# Redesigning a binder for a sulfotransferase family 2 domain-containing protein

The target is a sulfotransferase family 2 domain-containing protein from Phaeodactylibacter sp.

Target sequence: MKLFRDLSSIFKGKEAASANQMYPELLCIHIPKTAGRTFRQALKCHYGEDGVLTLDHQFLKKRNETLEDYPVRNYPVVHGHLFFDQLQPFATPASRWITWLRHPVERVLSNYFFYCTNGYVTRKKKDPHLQLMTLEEYVHLPKKRNVMTRFLGELQLRDCFFVGLQEHYSEDLGQLAKKLNWSLPVEHFQLRINVNSSKPNLHQAISKDSRQVIAALNTEDMALYEEATWLRSQGYWRPRFLT

Starting binder sequence: MDKEKVKKLVYKLHDKLDKMLPDDGDVKIPGVFLTKDSIIIPIIIIIPDPDNPGEFIETDIMLNLTIEELEEYIDSL

Modelled complex:
């Protein structure tokens, strides 16, 4: 009985603090094959494991669940493969939108390579799951086109508290950390790359013609990335020196 | 591209490379990627370092071959 009373007191204190907070404070859309895993670790470093709700839209779909089945408003941070439309009902006026973008061709290639690494061959195992979908087949799948635009939906880049570019991860995380008044260990400023899906040599093996086809299939994402690059160049998301 | 043939060639490639290695070596093929006209096969080879006993050398090879070139490569091993 004493233990349950003590736990109840702890939960009531936390609930009271959460009820007085404008949770979630950060709404982080993790677009697949951008800097999401590395950024999630930085979030957990600052907010703790229990401060970051990590969800995936396909996980929710597989379980026949929505965000309403989760205590979203008890978390200062929500992060994951979630669409803007799924998160928007939980936003408050104080909620801050954060996302990371990547050059669309590089993002699509990384996604293809990751898709194909579900199988491997070693001395111990000849994996029956060796995936042999061609790049041409993959990039023409409707669900693999304009993925960044689809995740952001109606969220405008100008309305984000911060938009980072994977190509500039260390610098952009530093600017975000300043805006949020974070102190992060230096190891969090290194982009963590999925070795099997993001190897530079694999991307270099893809022809210019194939890259042009991918760009033509992802024109909305190309325009989105160009807008982000322009806004970043103008210092749109830089820290402001305000007291 | 004949995907079943590619699968058989990849297994044959691995088998031949593995037989060329010492017992404490290893060959890993983490995935296979198919482009328009070619097959991209990353290969990780781990062998004992002859100059530093107890240590290993990791060599990364990336093949980018047509199916015919892959057959010729395997036959040359």
């Amino acid at each position: 009985m004493k233990l349950f009373r003590d736990l109840s007191s702890i939960f009531k204190g936390k609930e009271a603090a959460s009820a007085n907070q404008m949770y979630p404070e950060l709404l982080c859309i993790h677009i697949p094959k951008t800097a999401g895993r590395t950024f999630r670790q930085a979030l957990k470093c600052h907010y703790g494991e229990d401060g970051v709700l990590t969800l995936d839209h396909q996980f929710l779909k597989k379980r026949n669940e929505t965000l309403e089945d989760y205590p979203v408003r008890n978390y200062p941070v929500v992060h994951g493969h979630l669409f803007f439309d799924q998160l928007q009902p939980f936003a408050t006026p104080a909620s801050r939108w954060i996302t990371w973008l990547r050059h669309p061709v590089e993002r699509v290639l990384s996604n293809y390579f990751f898709y194909c690494t579900n199988g491997y061959v070693t001395r111990k195992k000849k994996d029956p799951h060796l995936q042999l979908m061609t790049l041409e087949e993959y990039v023409h799948l409707p669900k693999k086109r304009n993925v960044m635009t689809r995740f952001l939906g109606e969220l405008q880049l100008r309305d984000c508290f911060f938009v980072g570019l994977q190509e500039h991860y260390s610098e952009d995380l530093g600017q975000l950390a300043k805006k949020l008044n974070w102190s992060l260990p230096v190891e969090h400023f290194q982009l963590r790359i999925n070795v099997n899906s993001s190897k530079p040599n694999l991307h270099q093996a893809i022809s210019k013609d194939s890259r042009q086809v991918i760009a033509a299939l992802n024109t909305e994402d190309m325009a989105l990335y160009e807008e982000a690059t322009w806004l970043r160049s103008q210092g749109y998301w830089r820290p402001r020196f305000l007291t | 591209m004949d995907k079943e043939k590619v699968k058989k060639l990849v297994y044959k490639l691995h088998d031949k490379l593995d037989k060329m290695l010492p017992d404490d070596g290893d060959v890993k093929i983490p995935g296979v990627f198919l482009t328009k006209d070619s097959i991209i096969i990353p290969i990780i080879i781990i062998i004992p370092d002859p100059d530093n006993p107890g240590e290993f050398i990791e060599t990364d090879i990336m093949l980018n071959l047509t199916i015919e070139e892959l057959e010729e490569y395997i036959d040359s091993l």

Every structure here is computed, and every effect comes from comparing the interface scores a structure prediction model gives each design; nothing was measured.

## K3D/L34K

Predicted affinity for the K3D/L34K variant goes down, and by a large margin, against the baseline, which here is the starting design. In the baseline, Lys3 on the binder's first helix lies against the target's Leu132, hydrogen-bonds to that residue's backbone and forms a salt bridge with the target's Glu137. Leu34, in a binder loop, rests on the target's Leu132 and Thr134, while its backbone hydrogen-bonds with Tyr112 and Leu135. With both edits in place, the model no longer settles on a dependable placement, so no new contacts can be read. A likely reason is charge: Asp3 would face Glu137, acid against acid, and Lys34 would bring a charge to a spot where leucine met leucine. The two effects cannot be separated. The baseline is unchanged.

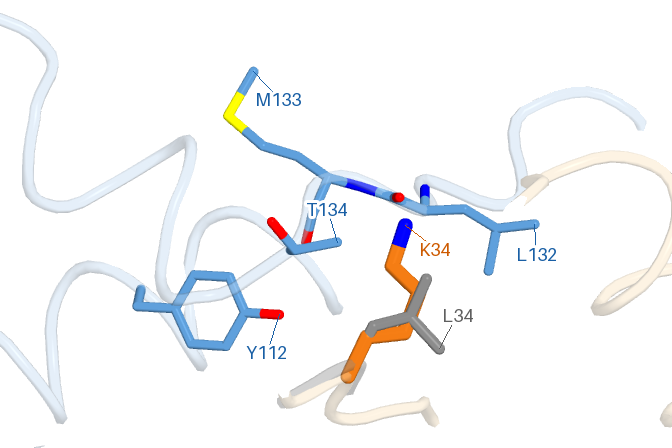
L34K laid onto the earlier design's pose, near target residues Tyr112, Leu132, Met133 and Thr134; the old side chain is gray, the new one orange and the target blue. Dashes in these pictures mark polar contacts in a single prediction; the text counts only contacts that most of the models share.

## V10A/I40R

Binding of the binder after V10A/I40R is predicted to be far worse than that of the baseline. Val10, on the first helix, makes only light contact with the target's Val121. Ile40, on the second strand, lightly touches the target's Leu202, Ala205 and Ile206. The edited design has no trustworthy predicted pose, so what Ala10 and Arg40 would touch is unknown. Arg40 is the likelier problem, since it would place a positive charge among three nonpolar target residues, but the shorter Ala10 came with it and may share the blame. Neither edit is kept.

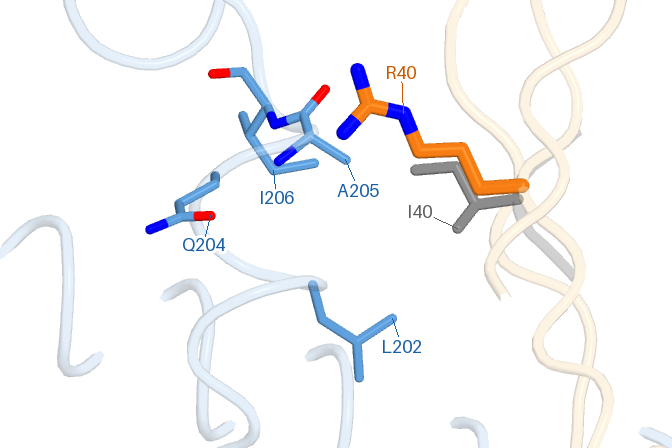
I40R laid onto the earlier design's pose, with target residues Leu202, Gln204, Ala205 and Ile206.

## V27I/M62E

With V27I/M62E, complex formation with the target suffers a large predicted loss. Val27, on the binder's first strand, brushes the target's Val121, Thr122 and Arg123. Met62, on the third strand, lies against the target's Leu202. Once both are changed, the prediction is too uncertain to show where either new side chain goes. Val to Ile is a mild change, one nonpolar side chain for a slightly larger one. Met to Glu is not: it offers an acid to Leu202, which has no charge to answer it. That makes M62E the natural suspect, though the pair was not split. The baseline remains the starting design.

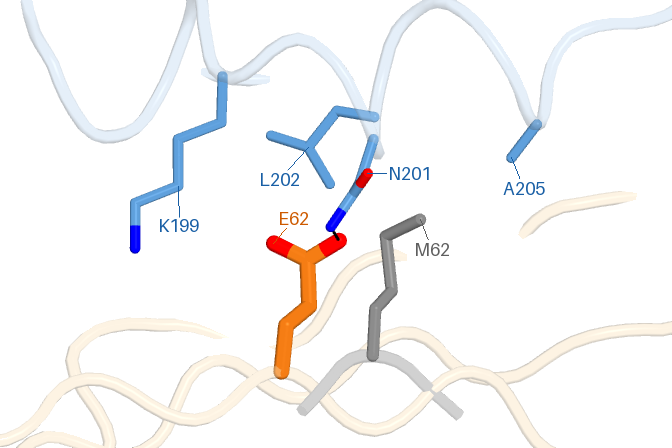
M62E, with target residues Lys199, Asn201, Leu202 and Ala205.

## L21W/F33Q

Where L21W/F33Q is made, this binder's predicted affinity slips a long way below the baseline. Leu21, in the loop after the first helix, only grazes the target's Arg123. Phe33, in the loop after the first strand, is far more engaged, covering the target's Tyr112, Phe113, Cys116, Thr117 and Leu202. No reliable pose emerges for the edited design. The mostly nonpolar surroundings of position 33 suggest a reason: glutamine is polar, and would give up the greasy contact that phenylalanine supplies. Trp21 was present too, so its share is unknown. Both edits are dropped.

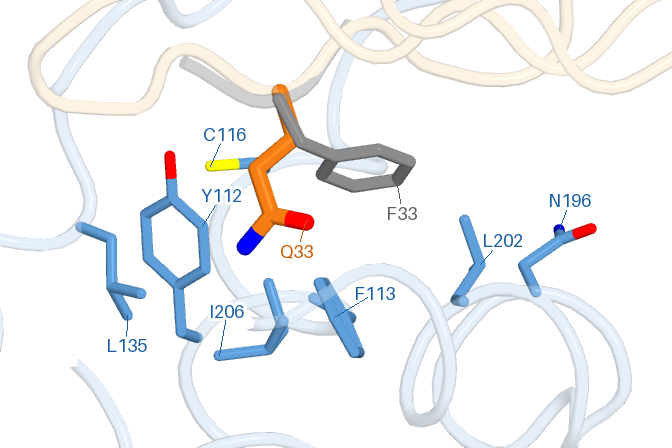
F33Q laid onto the earlier design's pose, with target residues including Tyr112, Phe113, Cys116 and Leu202.

## V6I/L34F

Benchmarked against the baseline, the V6I/L34F variant ranks far lower for predicted binding. Val6, on the first helix, sits against the target's Leu132. Leu34 reaches that same leucine from the loop, along with the target's Thr134, and its backbone holds Tyr112 and Leu135. Both replacements stay nonpolar, yet the model cannot place the edited binder with any confidence. Polarity therefore does not explain the result. Size might: both new side chains are larger, and they converge on Leu132. Which of them matters more is left open, and the baseline stands.

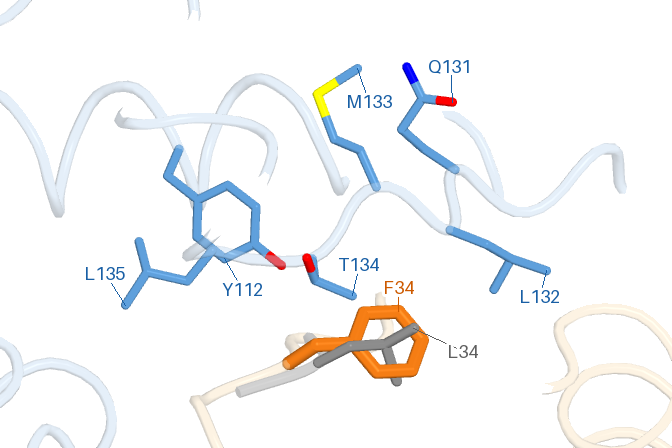
L34F, with target residues including Tyr112, Leu132, Thr134 and Leu135.

## H14Y/N64Y

Computationally, the binder carrying H14Y/N64Y binds less well than the baseline, a plain loss rather than a large one. His14, on the first helix, lies over the target's Val121 and Thr122. Asn64, on the third strand, makes slight contact with the target's Ala205. The edited complex is not predicted clearly enough to say what either tyrosine touches. Both are bulkier than the residues they replace, so crowding at one site or the other is possible, but no contact shows which. The starting design is still the baseline.

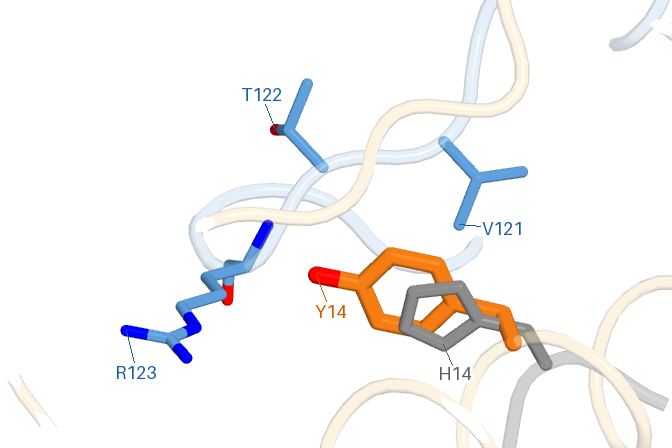
H14Y, with target residues Val121, Thr122 and Arg123.

## V27L/F33I

Predicted affinity for the V27L/F33I variant goes up, a plain gain over the baseline. Leu27 keeps the light contacts Val27 had with the target's Val121, Thr122 and Arg123. Ile33 still covers the target's Tyr112, Phe113 and Cys116, but no longer reaches Thr117 or Leu202 as Phe33 did. Elsewhere, the binder's Val32 loses its firm hold on the target's Leu132. The contacts thus shrink while the prediction improves, and they do not explain why. What can be said is that Ile33 remains nonpolar, as its surroundings would seem to ask. The two edits share the credit, and both are carried forward into a new baseline.

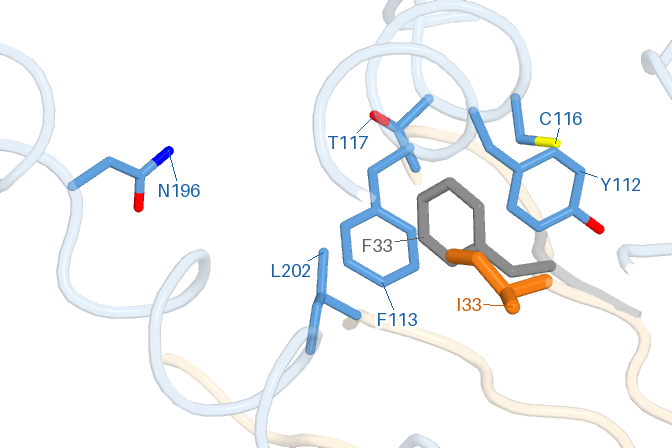
F33I, with target residues including Tyr112, Phe113, Cys116, Thr117 and Leu202.

## H14Y/L27I

Binding of the binder after H14Y/L27I is predicted to be about on par with that of the baseline. Tyr14 keeps the contacts His14 made with the target's Val121 and Thr122, and adds Arg123, including a hydrogen bond to its backbone. Ile27 touches the same three residues as Leu27, just as lightly. The binder's Pro30 also comes to rest on the target's Tyr120, while the backbone of Asp18 lets go of Arg123. These small gains and losses may simply offset one another. Tyrosine at position 14 is evidently tolerable in this setting, which makes it a less certain culprit in the earlier pairing with N64Y. The baseline keeps His14 and Leu27.

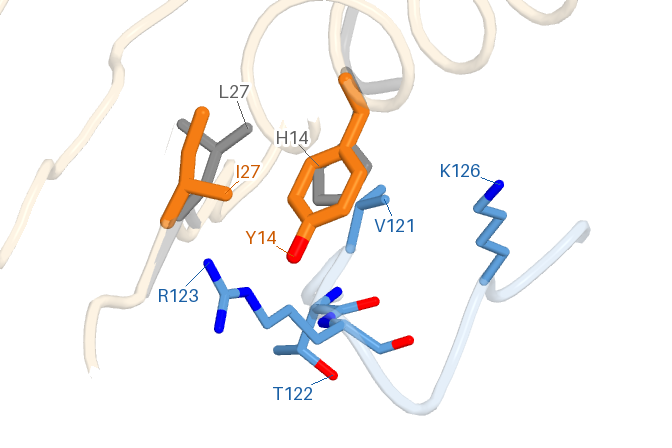
H14Y and L27I, with target residues Val121, Thr122, Arg123 and Lys126.

## V32P

With V32P, complex formation with the target shows a plain predicted gain. This is a single edit, so the effect belongs to it alone. In the baseline, Val32, in the loop after the first strand, has only faint contact with the target's Cys116, Gln131 and Leu132. Pro32 settles firmly against Leu132, a nonpolar side chain on a nonpolar partner, which probably helps. The helix adjusts too: the binder's Lys7 now also lies on Leu132, and Tyr11 moves its hydrogen bond from the backbone of Asp127 to that of Pro128. In exchange, Asp15 loses a salt bridge with the target's Lys126, and Asp18 a backbone hydrogen bond to Arg123. Pro32 joins the baseline.

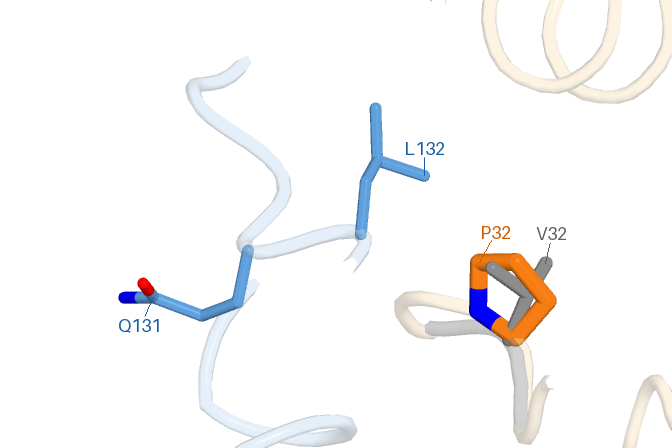
V32P, with target residues Gln131 and Leu132.

## L34Y

Where L34Y is made, this binder's predicted affinity slips far below the baseline. Leu34 holds the same place as before, resting on the target's Leu132 and Thr134 with its backbone bonded to Tyr112 and Leu135. With Tyr34, no pose can be relied on. Here the edit stands alone, so the loss is its own. Tyrosine is larger than leucine and carries a polar hydroxyl; either could be unwelcome in this spot. Leu34 stays.

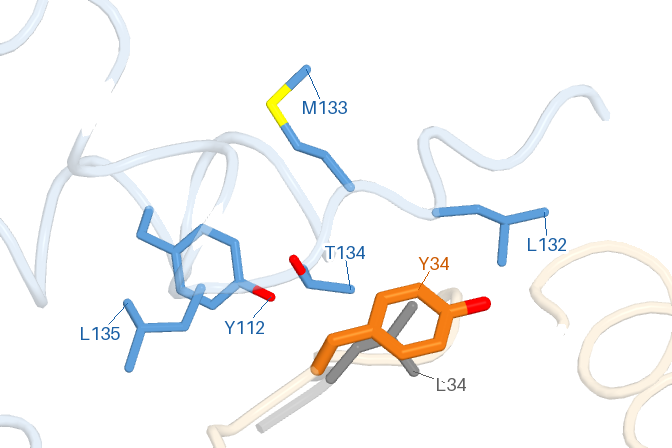
L34Y laid onto the earlier design's pose, with target residues including Tyr112, Leu132, Thr134 and Leu135.

## K28H/L34I

Benchmarked against the baseline, the K28H/L34I variant ranks far lower for predicted binding. Lys28, on the first strand, lies along the target's Tyr120 and Thr122, and Leu34 keeps its usual partners. The edited design again lacks a dependable pose. Isoleucine is as nonpolar as leucine and much the same size, but branches differently, so position 34 may be sensitive to shape as well as bulk. His28, shorter than lysine, could equally have contributed. The baseline is unchanged.

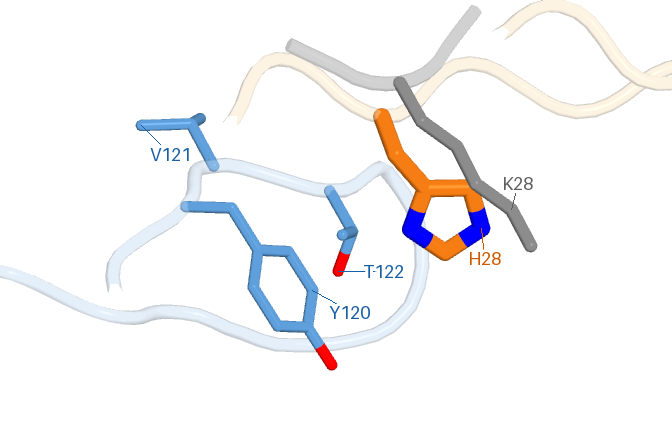
K28H, with target residues Tyr120, Val121 and Thr122.

## D23W/P42M

Computationally, the binder carrying D23W/P42M binds favorably compared with the baseline, a plain gain. Residue 23 sits in the loop after the first helix and holds the target's Arg123 through its own backbone, a bond that Trp23 keeps. Pro42, on the second strand, had no steady contact with the target; Met42 now lies on Leu202. That added nonpolar contact is a plausible source of the gain, though Trp23 may contribute in ways the contacts do not show. Small losses come with it, as Lys28 leaves Thr122 and Met62 leaves Ala205. Both edits enter the baseline.

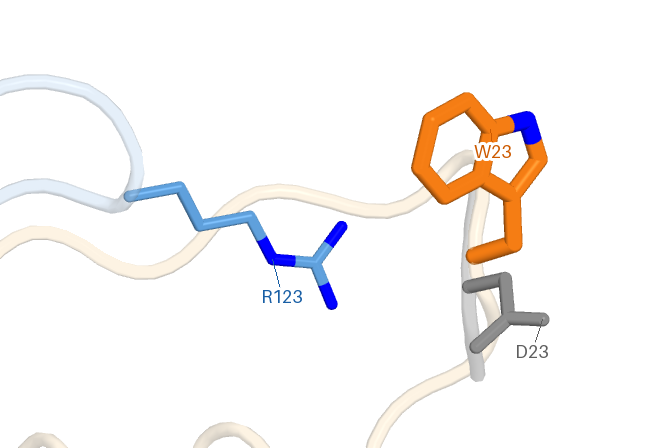
D23W, with target residue Arg123.

## I33A/T35S

Predicted affinity for the I33A/T35S variant goes down sharply. This time the pose is clear. Ala33 still meets the target's Tyr112 and Phe113 but loses Cys116. Nearby in the same loop, Thr35 had only grazed Ile206, whereas Ser35 lies on the target's Leu135 and hydrogen-bonds to Glu136. The binder also regains a salt bridge from Asp15 to Lys126 and contact between Met62 and Leu202. These additions do not rescue the design. Alanine's small side chain probably fills too little of the space at position 33, though T35S cannot be cleared. Ile33 and Thr35 are retained.

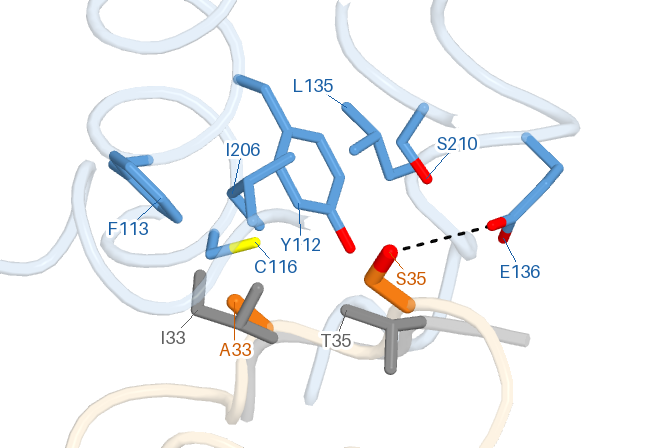
I33A and T35S, with target residues including Tyr112, Phe113, Cys116, Leu135 and Glu136.

## K7T/L34Y

Binding of the binder after K7T/L34Y is predicted to be far worse than that of the baseline. Lys7, on the first helix, lies against the target's Leu132, the same residue Leu34 covers from the loop. No firm placement is predicted for the pair. L34Y alone already brought a large loss in an earlier baseline, so it probably accounts for much of this one. Thr7 is shorter and would offer Leu132 less cover, but its own effect stays hidden. Neither edit is adopted.

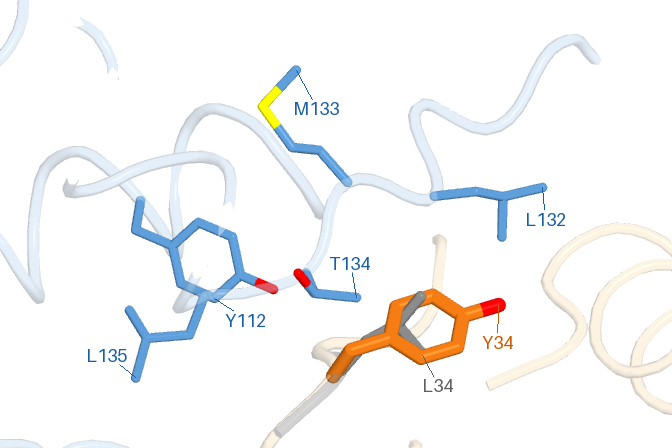
L34Y laid onto the earlier design's pose, with target residues including Tyr112, Leu132, Thr134 and Leu135.

## P30A/I33F

With P30A/I33F, complex formation with the target suffers a large predicted loss. Phe33 recovers the wide contact seen at the start, reaching the target's Thr117 and Leu202 as well as Tyr112, Phe113 and Cys116. Ala30 lies on the target's Tyr120, where Pro30 had met Thr117. Tyr11 and His14 gain contacts as well, but the backbone pairing between the binder's Gly31 and the target's Gly119 disappears. That lost pairing may matter, yet the contacts as a whole do not account for so large a drop. The baseline keeps Pro30 and Ile33.

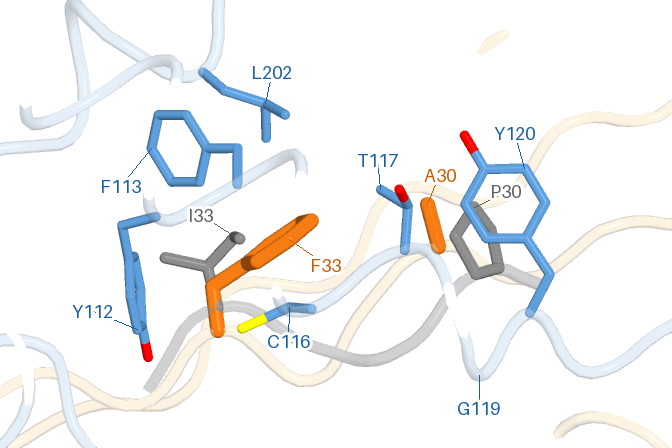
I33F and P30A, with target residues including Tyr112, Phe113, Cys116, Thr117 and Gly119.

## The best design

The best design carries V27L, F33I, V32P, D23W and P42M, and is predicted to bind far better than the starting design, with a confident interface.

Final binder sequence: MDKEKVKKLVYKLHDKLDKMLPWDGDLKIPGPILTKDSIIIMIIIIIPDPDNPGEFIETDIMLNLTIEELEEYIDSL

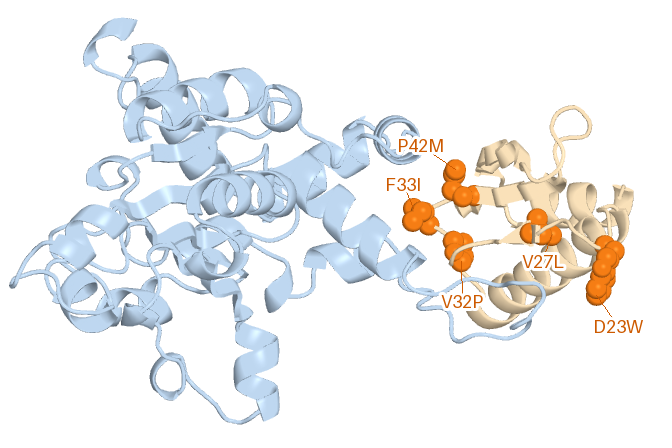
The whole final complex, with the target in pale blue, the binder in pale orange and the side chains that differ from the start as orange spheres.

## What this target wants from a binder

The predictions favor leucine at binder position 34 most consistently. Lysine, phenylalanine, tyrosine and isoleucine all came with large losses, although only tyrosine was tried alone. The side chain there should be nonpolar and shaped to suit the target's Leu132 and Thr134.

Position 33 calls for a mid-sized nonpolar side chain against Tyr112, Phe113 and Cys116. Isoleucine is favored over phenylalanine, and glutamine and alanine fared badly, but every comparison involved a second edit. More contact was not better here.

At position 32, proline against Leu132 is the clearest single improvement. Methionine at position 42, facing Leu202, looks useful, with its credit shared with Trp23. Around Leu202, charge is best avoided: designs with Arg40 or Glu62 both fell far, each alongside another edit.

On the first helix, the predictions support keeping Lys3, which pairs with Glu137, and Asp18, which pairs with Arg123. Lys3 was only tested together with position 34, and Asp18 was never changed. Position 14 accepts histidine or tyrosine, and position 27 accepts leucine or isoleucine at little cost.

Finally, the binder's loop backbone does much of the holding, at residues 22, 23 and 25 to Arg123, 29 to Val121 and 31 to Gly119. Side chains there may be open to change, as D23W suggests, provided those backbone bonds survive.